The target was the tellurite resistance protein TerB from Alphaproteobacteria, possibly a single domain of it. Its binding site was a largely nonpolar helical surface bordered by a loop, and the binder was a 93-residue minibinder.

Target sequence: MSTISHQTALVYTMVIVSAADRNMTDSEILTIGEIVRTLPVFRDYDRDLLPTAAADCAAMLGQDEGLEAVLGLIQEALPERLRETAYALACDVAAADESLGQEELRLLEIIRHRLDINRLHAAAIEKGAAARYAHA

Starting binder sequence: GKSLAEDAKEFREAFKAFKNDSSEETKKKLKEAIKDFAEDQGAEPKEVRKAVKKVKNEKEVKKAFYAIFRKLKSEKLSLAEQVNLIAIYLALQ

Co-folded model of the target and the binder:
């Protein structure tokens, strides 16, 4: 039985992807904040909880097999219909800073597999994020 | 000893208090939290004191933290440590 909400699971997804990018910037953090402010899934989420949710995530990551524990909580907390939402938010965060490291790509692959995202849908989601953050 | 997580929690609490009541007492506690955070993570004490001395408002808190954060990133932080920094960044929003 999951002990976190689906909203918290989405926050965990975004923060671990942001953390995997060793060149983390203000733009990535602002993107997380903007997502929580604007997306319907977060309509009744208390934004003041964002720092606490991230700190709770960090505490779990610091334990043995912490990443696997966090991914398990995410997987258990997300209803099936929000799995693609989680992947889409992960892709948006990854695309926001214009830099895409190998660690970030590997984590996205892990998330895609753990959430059982259809390969064609994942490609469409990835392409959509790339299109939104393209440079002129 | 103090971990990044303990320093980050103390910083977030001190920042919240300062936002709610920008008195000399809350400012002093915030400056101490910034100093503890930075020095425990290996920042040069002289540079930390210089940055903290200029803290007068919320905007200057963000500047001080960003200067320290850049140094921490260059030290190859663990995933857990990086998420703790994200928690602080989110609190500064």
């Amino acid at each position: 039985m999951s002990t976190i909400s689906h909203q918290t699971a989405l926050v965990y997804t975004m923060v671990i992807v942001s953390a995997a990018d060793r060149n983390m910037t203000d733009s990535e953090i602002l993107t997380i904040g903007e997502i929580v402010r604007t997306l319907p899934v977060f309509r009744d989420y208390d934004r003041d909880l964002l720092p606490t949710a991230a700190a709770d995530c960090a505490a779990m990551l610091g334990q043995d097999e912490g990443l696997e524990a966090v991914l398990g909580l995410i997987q258990e907390a997300l209803p099936e219909r929000l799995r693609e939402t989680a992947y889409a938010l992960a892709c948006d965060v990854a695309a926001a800073d214009e830099s895409l490291g190998q660690e970030e790509l590997r984590l996205l692959e892990i998330i895609r597999h753990r959430l059982d995202i259809n390969r064609l849908h994942a490609a469409a989601i990835e392409k959509g994020a790339a299109a939104r953050y393209a440079h002129a | 000893g103090k971990s990044l997580a303990e320093d980050a929690k103390e910083f977030r609490e001190a920042f919240k208090a300062f936002k709610n009541d920008s008195s000399e007492e809350t400012k002093k506690k915030l400056k101490e939290a910034i100093k503890d955070f930075a020095e425990d993570q290996g920042a040069e004490p002289k540079e930390v004191r210089k940055a903290v001395k200029k803290v007068k408002n919320e905007k200057e808190v963000k500047k001080a933290f960003y200067a320290i954060f850049r140094k921490l990133k260059s030290e190859k932080l663990s995933l857990a440590e990086q998420v703790n920094l994200i928690a602080i960044y989110l609190a500064l929003q």

On the target, the site ran from Val15 through the loop at Asp21 to Thr25 and on to Gly33, with a second helical stretch from Leu50 to Gly62. The starting binder laid its fifth helix across this surface, while its Tyr66 hydrogen-bonded to target Asp26 and its Lys73 to the loop backbone. All structures and binding outcomes here were predictions, with no measured affinities behind them. Each mutant was built on and compared with the template, the best design up to that point.

A87E + L90P ranked far lower than the starting template, and no reliable complex could be modelled. Binder Ala87 had rested against target Ala54 and Ala55, and binder Leu90 against target Ile29, Ile32, Leu50 and Pro51. Glutamate brought charge to a nonpolar contact, while proline removed a backbone hydrogen-bond donor from the helix. Either substitution could have been responsible.

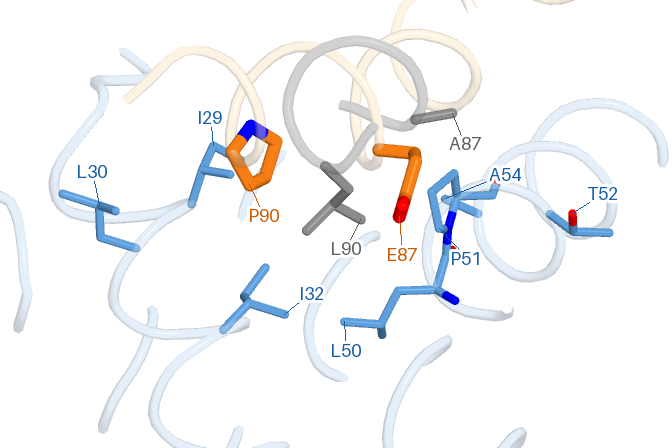
A87E + L90P laid onto the template's pose near target Ile29, Leu50, Pro51 and Ala54, with old side chains in gray, new ones in orange and target residues in blue. Throughout, dashed lines are the polar contacts of just the one model drawn; only those that persist from model to model count as bonds in the text.

V83R gave a large predicted loss. Binder Val83 had sat among target Val15, Ala54, Cys57, Ala58 and Leu61, and with arginine there the binding mode became uncertain. A long, charged side chain probably could neither fit this hydrophobic hollow nor stay hydrated inside it.

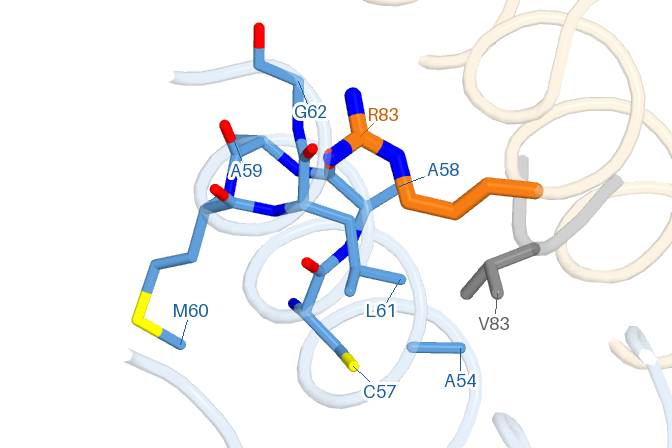
V83R laid onto the template's pose, with target Ala54, Cys57, Ala58 and Leu61.

With A87W, predicted binding was much weaker. The methyl group of binder Ala87 had met target Ala54 and Ala55, whereas the tryptophan mutant had no dependable placement. Contacts between alanines let helices approach closely, so an indole ring likely had no room.

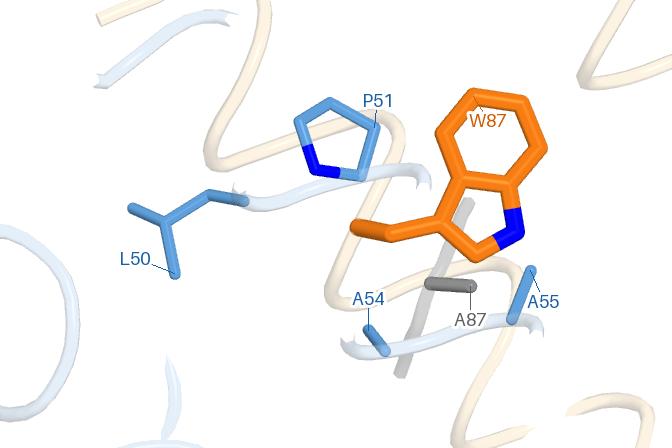
A87W beside target Leu50, Pro51, Ala54 and Ala55.

A80E + L90P was computed to be strongly unfavorable and left the docking unresolved. Binder Ala80 had touched target Leu61, a poor partner for a carboxylate. Proline again replaced the leucine that covered the target patch around Ile29 and Leu50, and may also have distorted the helix. The two effects could not be separated.

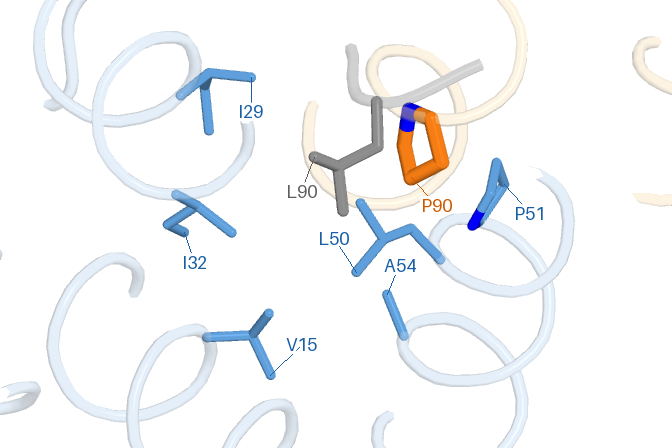
L90P laid onto the template's pose, with target Ile29, Ile32, Leu50 and Pro51.

F69Y + L79M + L90E was expected to be a much weaker binder, with no convincing model of the complex. Binder Phe69 had only grazed target Met24, and binder Leu79 had lain against target Ala19 and Leu61. Both of those substitutions were fairly conservative. Glutamate on the hydrophobic patch held by binder Leu90 was the likelier cause, although it was not tested alone.

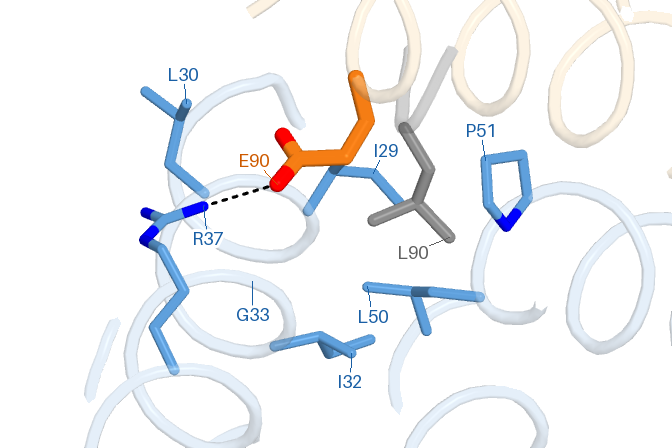
L90E among target Ile29, Ile32, Arg37, Leu50 and Pro51.

A87V ranked far below the template. Even this modest enlargement opposite target Ala54 and Ala55 left the binder without a well-defined position. Valine is nonpolar like alanine, so the result pointed to a tight size limit, perhaps compounded by the lower helix preference of a β-branched residue.

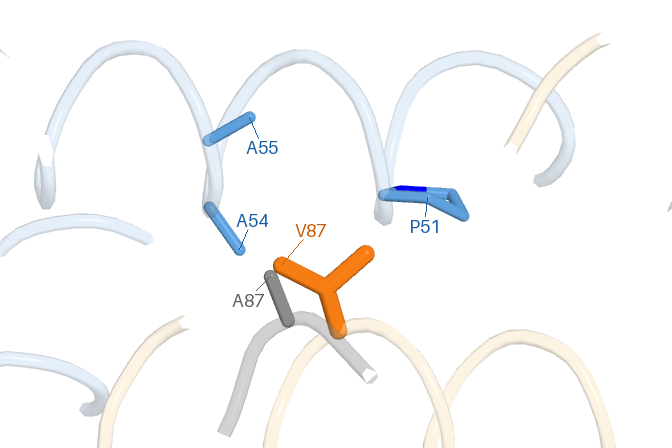
A87V beside target Pro51, Ala54 and Ala55.

E58I + R70D gave a predicted gain and became the template. Both positions lay in the binder's fourth helix, and neither touched the target consistently before or after. Elsewhere, binder Lys73 stopped packing against target Asn23. The contacts did not explain the gain. The pair made the binder slightly more negative and might have altered its internal packing, but neither substitution could be credited alone.

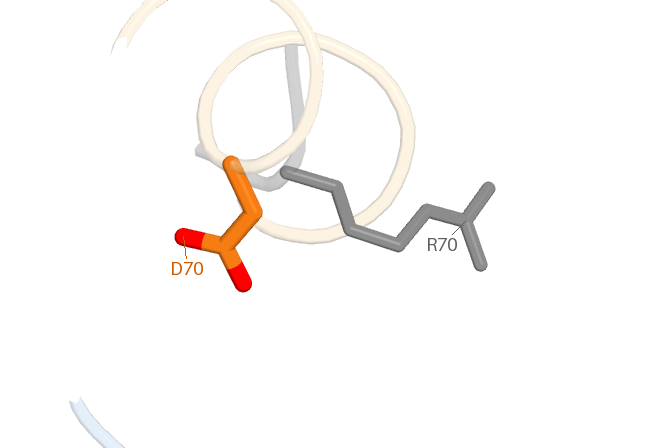
R70D, with no target residue close enough to be drawn.

K73L left predicted binding essentially unchanged and was not kept. In the new template, this binder loop residue no longer had a persistent contact with the target, and leucine made none either. That probably explained why exchanging a charged side chain for a hydrophobic one mattered so little.

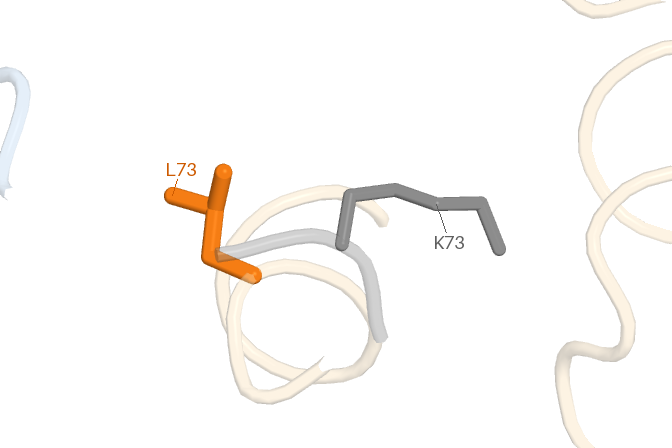
K73L, with no target residue near enough to show.

For Q82V + N84T + L90K, the predicted loss was large, and the complex could not be modelled reliably. Binder Gln82 had contacted target Ala19, binder Asn84 target Ala58, and binder Leu90 target Ile29, Leu50 and Pro51. Lysine plausibly suited that nonpolar patch no better than glutamate, though two new β-branched residues could also have weakened the helix.

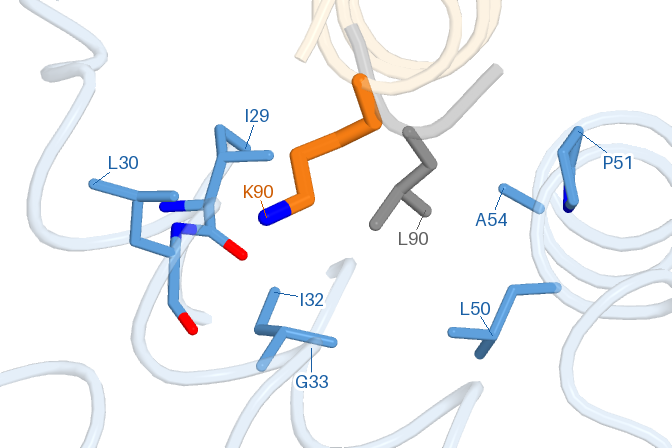
L90K laid onto the template's pose, with target Ile29, Leu50 and Pro51.

Q82Y + V83F + N84G ranked much lower and yielded no trustworthy binding mode. The original binder residues had spanned the target from Ala19 to Ala58, with Val83 in the hollow beside Val15 and Leu61. Phenylalanine preserved hydrophobicity but, like arginine, may have been too large there. A bulky tyrosine and a helix-loosening glycine on either side were also possible causes.

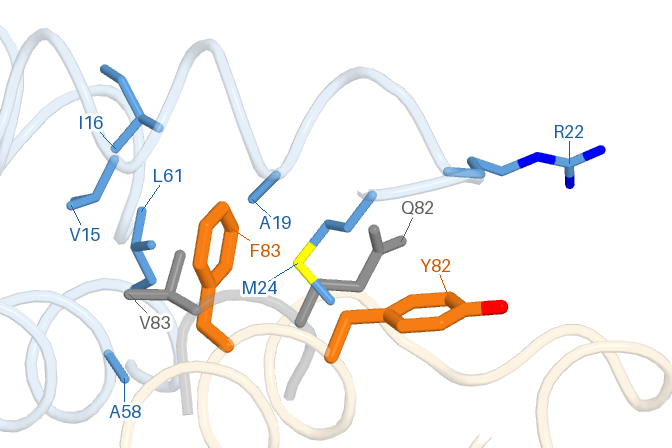
Q82Y + V83F laid onto the template's pose, with target Val15, Ala19, Met24, Ala58 and Leu61.

A87R was computed to be highly unfavorable. Binder Ala87 was by then nestled against target Pro51 as well as Ala54 and Ala55, and arginine left the placement undetermined. Tryptophan, valine and arginine differ widely in chemistry, so their shared excess of bulk over alanine was the simplest explanation.

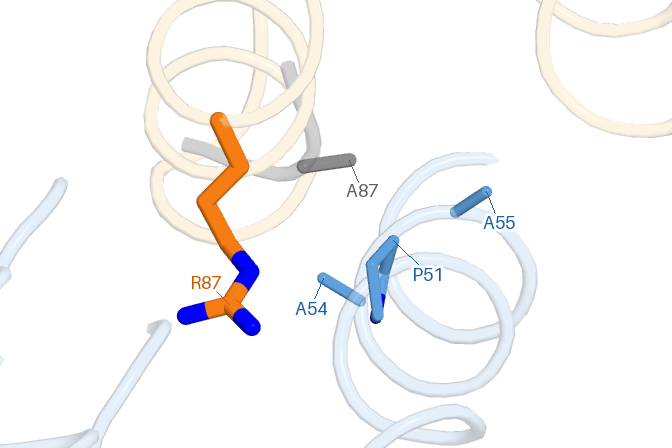
A87R laid onto the template's pose, with target Pro51, Ala54 and Ala55.

F69M was expected to be a stronger binder and was carried forward. Neither the phenylalanine in this template nor the new methionine kept a regular contact with the target, so the interface offered no direct explanation. A flexible side chain may have settled more easily into the binder's own fold.

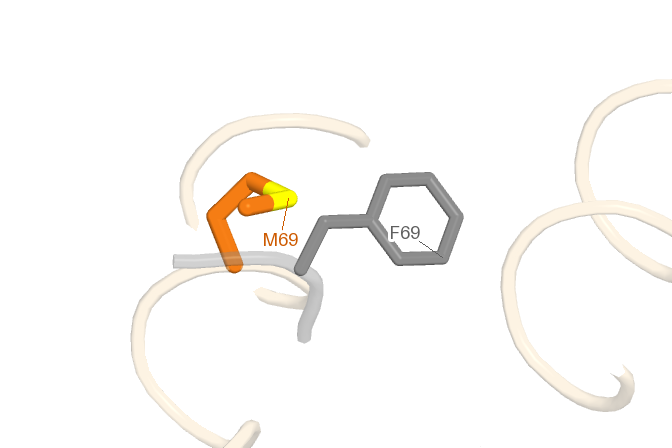
F69M, with no target residue within drawing range.

With Y89Q, predicted binding was stronger, and this mutant became the template. Binder Tyr89 had packed against target Met24 and Ile29. Glutamine kept those contacts and added a hydrogen bond to the backbone of target Thr25, suggesting that a slim, flexible amide suited the loop edge better than a ring. The packing around target Met24 also shifted, as binder Met69 gained contact with it and binder Ile86 lost contact.

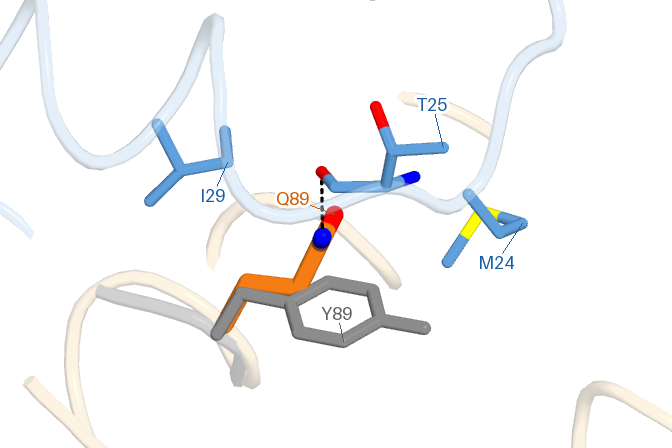
Y89Q beside target Met24, Thr25 and Ile29.

S74N + L90Q produced a large predicted loss, with no credible docked structure. Binder Ser74 was a loop residue without a lasting target contact, whereas binder Leu90 covered target Ile29, Leu50 and Pro51. Suspicion therefore fell on the glutamine, which hinted that even an uncharged polar group was unsuitable on this patch, though the pairing left that unproven.

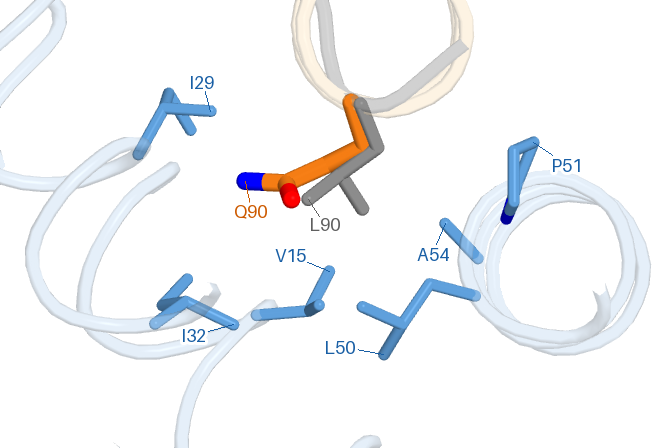
L90Q laid onto the template's pose, with target Ile29, Leu50 and Pro51.

N84Y ranked far lower, although a complex could still be modelled. Binder Asn84 had lightly brushed target Ala55 and Ala58, and tyrosine brushed only Ala58. Binder Val83 lost target Ala54 while gaining Ile16 and Cys57, and binder Ile86 regained target Met24. The hydrogen bond from binder Gln89 to target Thr25 disappeared. The ring seemed to have shifted the helix while adding little packing of its own.

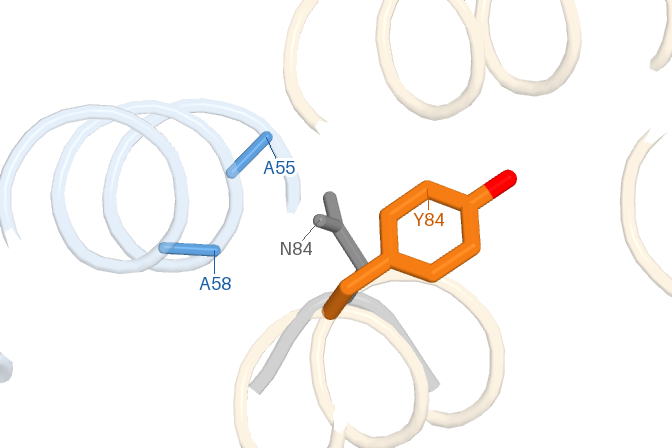
N84Y beside target Ala55 and Ala58.

L79V + Q82R + L85I was computed to be favorable and replaced the template. Binder Gln82 had packed against target Ala19 and Arg22, whereas arginine hydrogen-bonded to the Ala19 backbone and lay against Ala19 and Met24. Binder Val79 only skimmed target Ala19 and Leu61, which leucine had packed against, and binder Ile85 kept the contact with target Met24. Binder Ala87 also picked up target Pro51 again, and binder Gln93 reached target Leu30. The new hydrogen bond was a plausible contributor, since arginine suits backbone carbonyls exposed near the end of a helix, but no substitution was isolated.

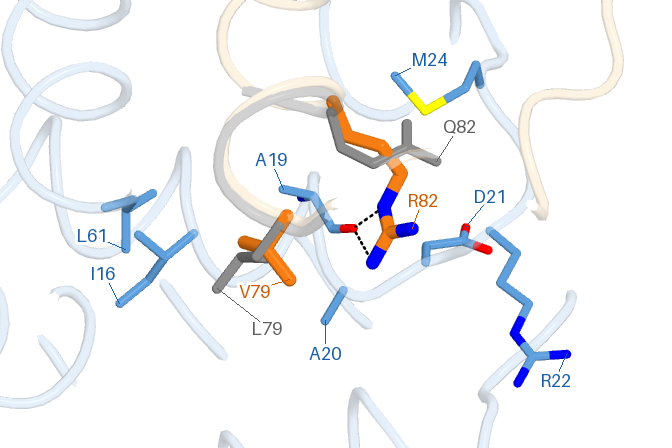
L79V + Q82R near target Ala19, Arg22, Met24 and Leu61.

The best design overall carried E58I + F69M + R70D + L79V + Q82R + L85I + Y89Q. It ranked far higher than the start, and its interface was predicted with confidence.

Final binder sequence: GKSLAEDAKEFREAFKAFKNDSSEETKKKLKEAIKDFAEDQGAEPKEVRKAVKKVKNIKEVKKAFYAIMDKLKSEKLSVAERVNIIAIQLALQ

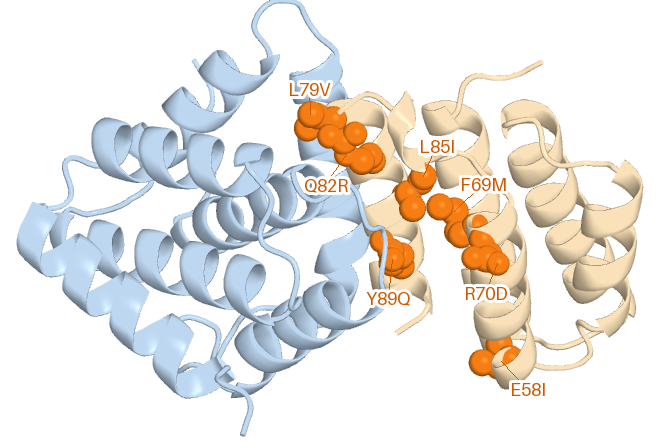
The whole final complex, with the target in pale blue, the binder in pale orange and the side chains that differ from the start as orange spheres.

Taken together, the predictions favored a binder helix with a closely fitted nonpolar face. Binder position 83 called for a compact hydrophobe such as valine, against target Val15, Ala54, Ala58 and Leu61, and position 87 for alanine, against target Pro51, Ala54 and Ala55. Leucine was favored at binder position 90, over target Ile29, Leu50 and Pro51, although it was only ever replaced alongside other substitutions. Binder Ile86 completed this face against target Val15, Ser18, Ala19 and Ile29 but was never varied, and binder Ala80 and Ala91 flanked it.

Around that core, the predictions favored flexible polar side chains that could reach the target backbone, with binder Gln89 bonding to Thr25 and, less clearly isolated, binder Arg82 to Ala19. In the final model, binder Gln93 also bonded to the backbone of target Ile29, binder Met69 and Ile85 packed against target Met24, and target Asp26 formed a salt bridge with binder Lys62 and a hydrogen bond with binder Tyr66. What the predictions disfavored was anything larger than alanine at binder position 87, a long charged or probably an aromatic side chain at 83, tyrosine at 84 and, by inference, proline or a polar or charged residue at 90.